# Editing a helical minibinder against a Streptomyces HNH nuclease domain-containing protein

Target, the HNH protein or one domain of it: MGGVSFAPVPDFPRYTVCSDGTLYGWKYARPLKPKRDAGGYLQVDLADRGRRRSVRMHTIVLEAFVGVRPDGREAAHLDGNPTNNDVSNLAWVTHAENIAHRAAHGTKVRGERFWSARLTSDKVRELRRRHTAGESAQSMADEFGVSRHSAWKAATGRSWKHVQ

Starting minibinder, 87 residues: MEKEAENALGEIMGSLLKLALEFIQPVKNKEKAKKLFIVFIRIMGMAEKEFLEEYRKKGQAEKQAKKVLAKYAKKLEKELRKELKKD

The two are predicted to dock like this:
């Protein structure tokens, strides 16, 4: 419970991102401070060896820990809070899923079932143990409240590659 | 900075980060994990400074990077173990 992971930012090796959504440059012992954009999202400007990228924190966290953006997908905050960039609160979703998710956000306020089952490093370790013991991805997905694909990716190491 | 020096520095950073993550990944306490990561930041700063000084004097980016990496991997491991012993 409560551990964090660190990963390099792809293509920007002078930056390291923490699984709790904080970003570090390699010369400073403090997290860098992102700015809020007009939509309330946290954004950073990366610069390394002539490369520049203006990008939202949720995108960096997902790219570093989950993988490159799948075609047709967008980053989403599962609790609806655009400043909560903990990786357990983030997912690559389709536009349709994002629309449904935003409508269901009000449902979370009135009930908690929709948000009760998000992956964490500890849950991913448990998924992998149970996968190795032969439990199906669907059974684990049902228990952990995630999609079968999310459970399968985590259990097989296709996501959460820095968790062991 | 020349491209060969930038590539060599990236290799040093990648190797030292990989080593640091071996110590950090099993740590359950969030604040301890961040303290260990700060050790990596300090050591990487020293390694960069020494690499750039040696590269400026002698060139041979890959050779200097290997020497700096060997030295600072040992120093990083020592400092990470020291930090793990603290409460």
């Amino acid at each position: 419970m409560g551990g964090v992971s660190f990963a390099p930012v792809p293509d920007f090796p002078r930056y390291t991102v923490c699984s709790d959504g904080t970003l570090y440059g390699w010369k400073y012992a403090r997290p860098l401070k992102p700015k809020r954009d007009a939509g309330g999202y946290l954004q950073v400007d990366l610069a390394d060896r002539g490369r520049r990228r203006s990008v939202r924190m949720h995108t960096i966290v997902l790219e570093a820990f989950v993988g490159v953006r799948p075609d047709g997908r967008e980053a989403a905050h599962l609790d609806g809070n655009p400043t909560n960039n903990d990786v357990s609160n983030l997912a690559w979703v389709t536009h349709a899923e994002n629309i449904a998710h935003r409508a269901a956000h009000g449902t979370k306020v009135r009930g908690e079932r929709f948000w009760s089952a998000r992956l964490t490093s500890d849950k991913v370790r448990e998924l992998r143990r149970r996968h190795t013991a032969g439990e199906s991805a669907q059974s684990m997905a049902d228990e952990f409240g995630v999609s079968r694909h999310s459970a399968w990716k985590a259990a097989t190491g296709r996501s959460w590659k820095h968790v062991q | 900075m020349e491209k060969e020096a930038e590539n060599a520095l990236g290799e040093i950073m990648g190797s030292l980060l990989k080593l640091a993550l071996e110590f950090i990944q099993p740590v359950k306490n969030k604040e301890k994990a961040k303290k260990l990561f700060i050790v990596f930041i300090r050591i990487m700063g020293m390694a960069e400074k020494e690499f750039l000084e040696e590269y400026r004097k002698k060139g041979q980016a890959e050779k200097q990077a290997k020497k700096v990496l060997a030295k600072y991997a040992k120093k990083l491991e020592k400092e990470l173990r020291k930090e793990l012993k603290k409460d």

The site lay on strands and loops near the target's N-terminus. Target F6, P8, T16, Y24 and W26 formed a largely nonpolar surface, with charges at R14, D20 and R49. The binder met it with helices 1 and 2.

All structures and binding changes here were computed, not measured. Each mutant was built on and compared with the best design so far, called the reference.

## L17→D + K28→R + I38→F + G45→T

Binder L17 rested on target P8, and loop residue K28 made a backbone hydrogen bond to target G3. In helix 2, I38 contacted target A29 and G45 grazed target W26.

Swapped into the reference, these edits impaired predicted binding. The mutant could not be placed reliably on the target. Putting aspartate against a nonpolar proline may have hurt, but no edit could be singled out.

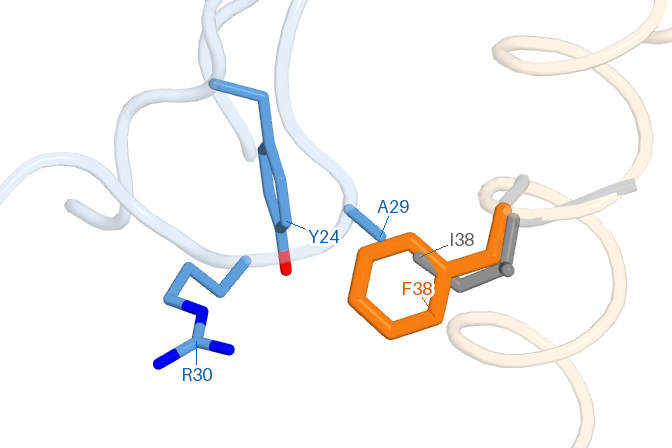
Binder I38→F near target Y24, A29 and R30, with the old side chain gray, the new one orange and target residues blue. Dashes in these pictures mark polar contacts in a single prediction; the discussion ignores those that don't recur across predictions.

## F37→Y + I41→W

In helix 2, F37 lay against target F6, T16 and Y24, and I41 against target Y28.

After these edits, predicted affinity was much lower, and no dependable binding geometry emerged. Both side chains grew, so crowding was plausible, as was a penalty for burying the tyrosine hydroxyl.

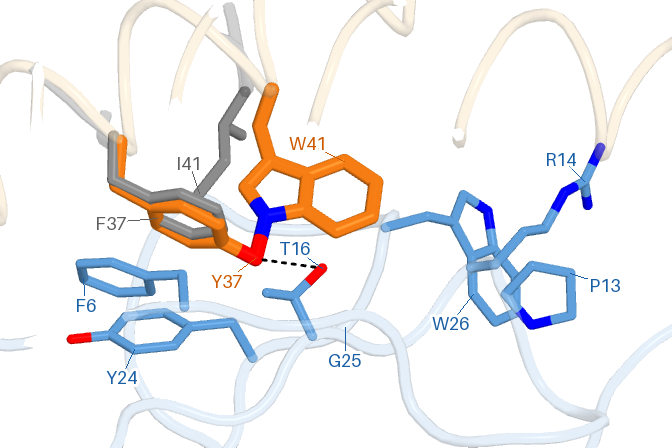
Binder F37→Y + I41→W near target F6, T16, Y24 and W26.

## I38→E

Binder I38 sat against target A29.

There was reason to expect that glutamate made binding neither stronger nor weaker. It only brushed target Y24 and A29, suggesting that the original contact contributed little. The reference kept isoleucine.

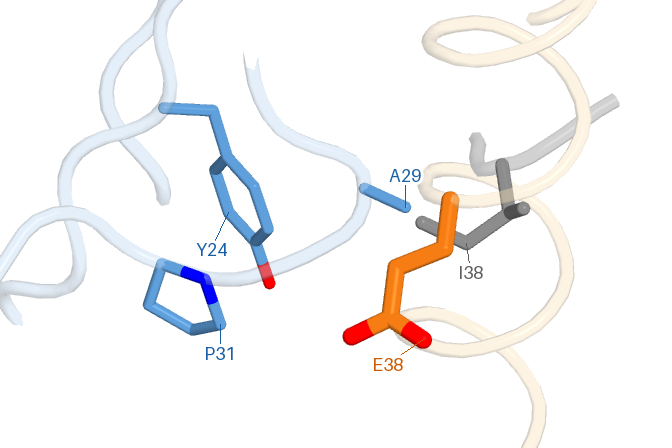
Binder I38→E near target Y24, A29 and P31.

## N7→V

N7, in helix 1, had a glancing contact with target R49.

With valine introduced, computed affinity held roughly steady. V7 made no lasting target contact, consistent with a peripheral position, and was not kept.

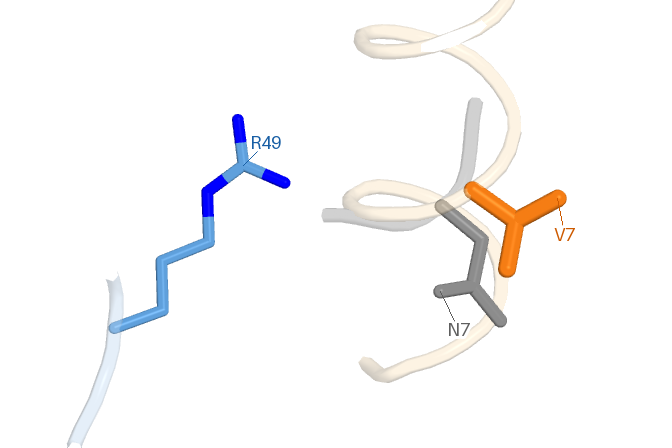
Binder N7→V near target R49.

## E6→K + N7→Q + M13→S + I41→V

Binder E6 leaned on target R49, which binder N7 grazed. Binder M13 covered target P13, R14 and W26, while binder I41 met target Y28.

Placed in the reference, the set did not appreciably alter modelled binding, and it was dropped. Binder K6 and Q7 had no stable partners, while S13 and V41 both contacted target W26. Methionine's wider reach appeared dispensable, although opposing effects could have cancelled.

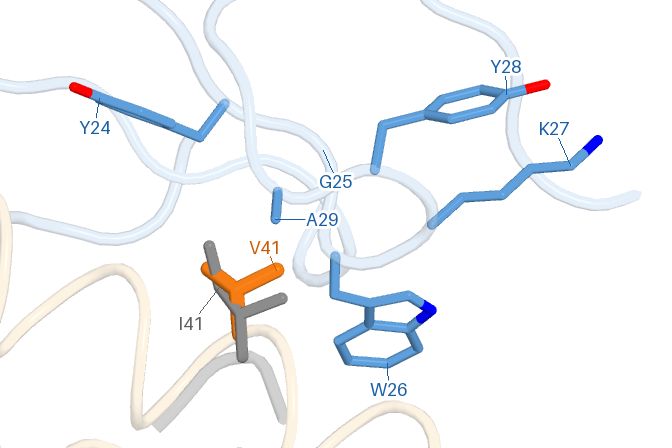
Binder I41→V beside target residues Y24 through A29.

## M13→A + F37→M + K75→E + K82→E

Binder M13 contacted target P13, R14 and W26, and binder F37 contacted target F6, T16 and Y24. Both lysines were in helix 3, off the interface.

After these edits, predicted affinity was higher, and this mutant became the reference. Binder A13 retained only target W26, while M37 kept the ring's partners. Binder I41 gained target Y24, and binder E48 lost a salt bridge to target K27. Flexible methionine may have fitted better at 37, or the added negative charge may have suited the basic residues around the site, but neither was tested alone.

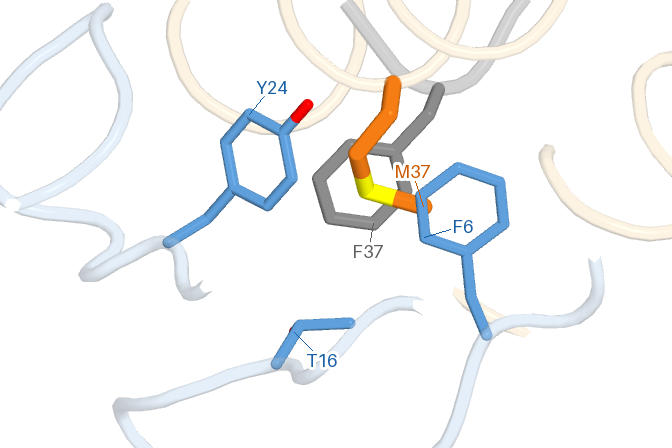
Binder F37→M near target F6, T16 and Y24.

## K30→T

K30, early in helix 2, lay against target V4 and formed a salt bridge with target D20.

Threonine was expected to leave binding about as strong as before. It kept the target V4 contact and hydrogen-bonded to the backbone of target G2, perhaps offsetting the lost bridge. The reference retained lysine.

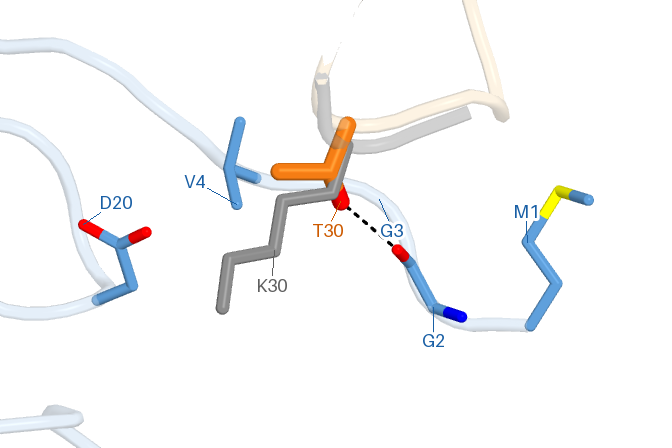
Binder K30→T near target G2, V4 and D20.

## E48→Q

Farther along helix 2, E48 now formed a salt bridge with target R14.

With glutamine in place, predicted affinity stayed about level. Q48 merely skimmed target R14 and W26, so the bridge was probably worth little, as is common when water competes for the charges. Glutamate stayed.

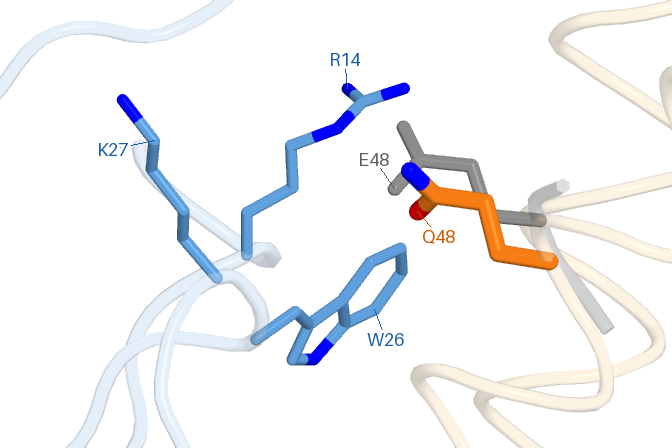
Binder E48→Q near target R14, W26 and K27.

## L21→V

L21, in helix 1, touched target F6 only lightly.

Swapped into the reference, valine weakened modelled binding. It made the same light contact, so the contacts did not explain the loss. Valine's poorer helix propensity was one possibility.

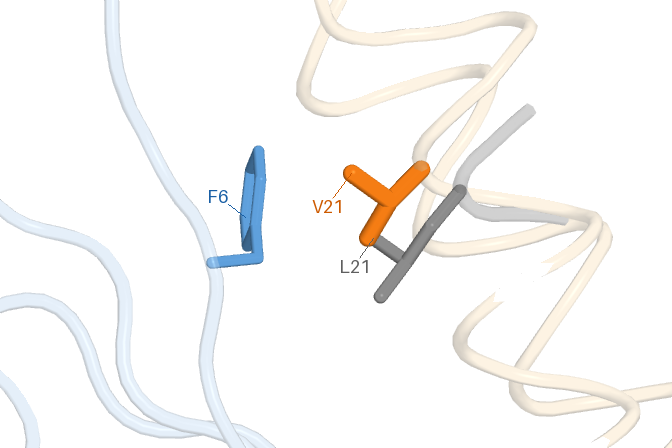
Binder L21→V near target F6.

## F40→A

F40, in helix 2, had only marginal contact with target T16.

After this edit, computed affinity was higher, and A40 joined the reference. Alanine had no persistent target contact, but binder A13 gained target P13 and binder E48 settled against target R14. Removing the bulky ring may have let the helices seat better.

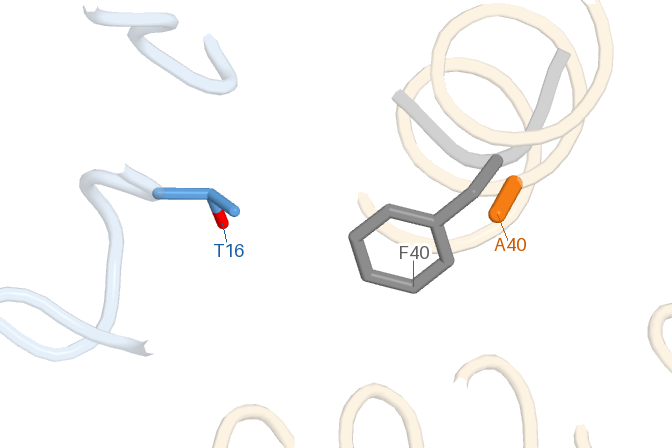
Binder F40→A near target T16.

## I38→Y

In this reference, binder I38 rested on target Y24.

There was reason to expect that tyrosine made binding weaker. Yet Y38 contacted target A29 and P31 and hydrogen-bonded to the A29 backbone, while binder K34 and E48 gained packing with target T22 and W26, respectively. The added contacts did not explain the decline. Since glutamate had been tolerated earlier, accommodating a large ring may have been the problem.

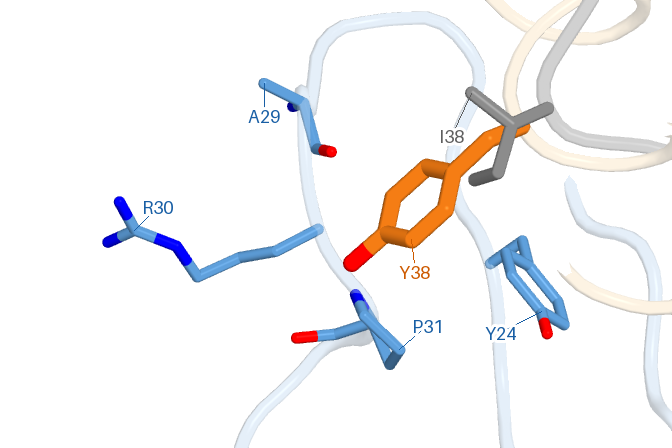
Binder I38→Y near target Y24, A29 and P31.

## Q25→L + K30→E

Q25, in helix 1, contacted target Q164. Binder K30 still touched target V4 and paired with target D20.

With both edits introduced, predicted affinity fell sharply. Binder L25 lost its partner, and E30 lay against target G3 and V4 without the salt bridge. Threonine had lost that bridge harmlessly, so repulsion from target D20 seemed a likelier cause, though Q25→L could also have been responsible.

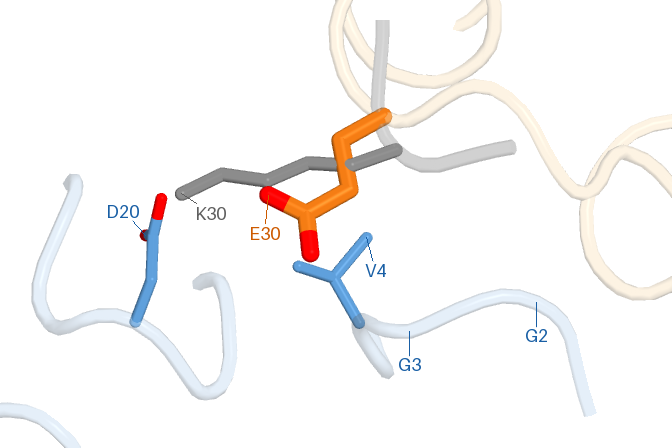
Binder K30→E near target G3, V4 and D20.

## E2→D + L17→F

Binder E2, in the N-terminal loop, had no regular target partner. L17, in helix 1, contacted target P8.

Added to the reference, the pair greatly boosted predicted binding and was carried forward. Binder D2 stayed off the interface, while F17 spread across target F6, A7, P8 and T16. Binder A33 gained target F6, although binder E6, A13 and L21 lost their packing with target R49, P13 and F6, respectively. The ring's broader nonpolar coverage was a plausible explanation, but the edits were not separated.

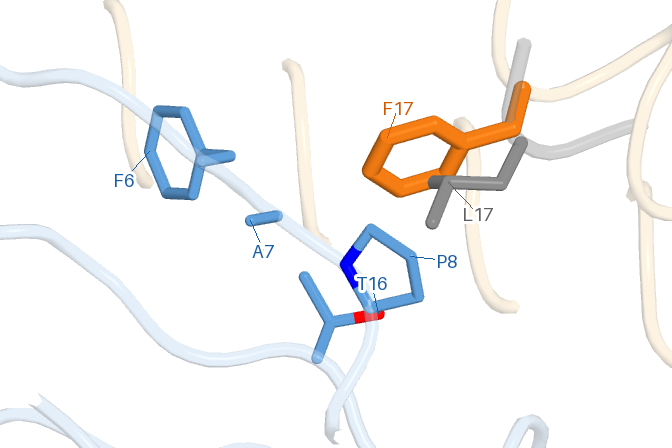
Binder L17→F near target F6, A7, P8 and T16.

## F17→Q

Binder F17 spanned target F6, A7, P8 and T16.

After the edit to glutamine, predicted affinity was far lower. Q17 kept target P8 and hydrogen-bonded to target T16 and the P13 backbone, but left target F6 and A7. Among other shifts, binder I41 lost target W26 and binder M37 regained target Y24. The hydrogen bonds probably could not repay the lost nonpolar burial and the cost of stripping water from an amide.

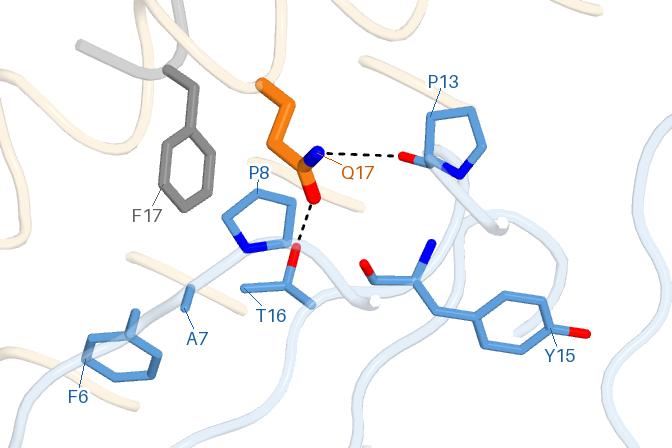
Binder F17→Q near target F6, P8, P13 and T16.

## M37→R

Binder M37 nestled against target F6 and T16.

Arginine was expected to make binding much weaker, and the mutant had no trustworthy bound arrangement. Forcing a charge onto this largely nonpolar patch was the likely cause.

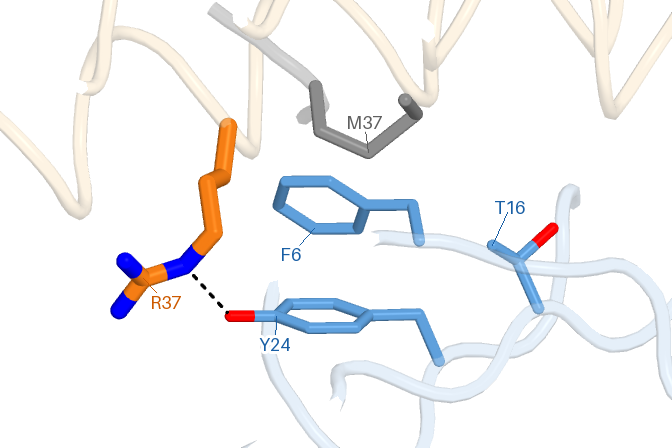
Binder M37→R near target F6, T16 and Y24.

## The resulting design and what the predictions favored

The best design was the E2→D + L17→F mutant, which also inherited M13→A + F37→M + F40→A + K75→E + K82→E. It had a confidently modelled interface and was predicted to bind far better than the start.

Final sequence: MDKEAENALGEIAGSLFKLALEFIQPVKNKEKAKKLMIVAIRIMGMAEKEFLEEYRKKGQAEKQAKKVLAKYAKELEKELREELKKD

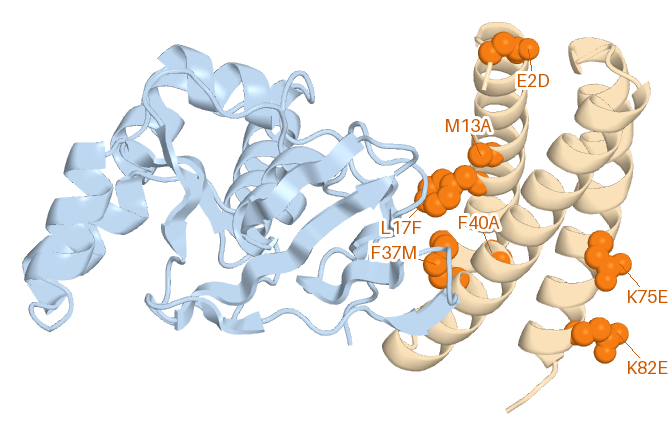
The final complex, with the target pale blue, the binder pale orange and side chains that differ from the start as orange spheres.

Above all, the predictions favored nonpolar cover over target F6, A7, P8 and T16, supplied by an aromatic ring at binder position 17 and a flexible hydrophobic side chain at 37. Binder I24 and A33 added to the cover of target F6, while binder A13, I38, I41 and M44 lined target Y24 and W26. Within the binder, alanine was preferred to phenylalanine at 40, and leucine to valine at 21.

At the edges, binder K30 and K34 paired with target D20, and binder E48 with target R14 and R49. Neutral polar replacements at 30 and 48 were tolerated in an earlier reference, so those charges appeared optional.

The predictions argued against polar or charged residues at binder 17, arginine at 37 and tyrosine at 38. Less certainly, because those edits came in combinations, they also disfavored enlarging 37 and 41 together and putting an acid at 30, next to target D20.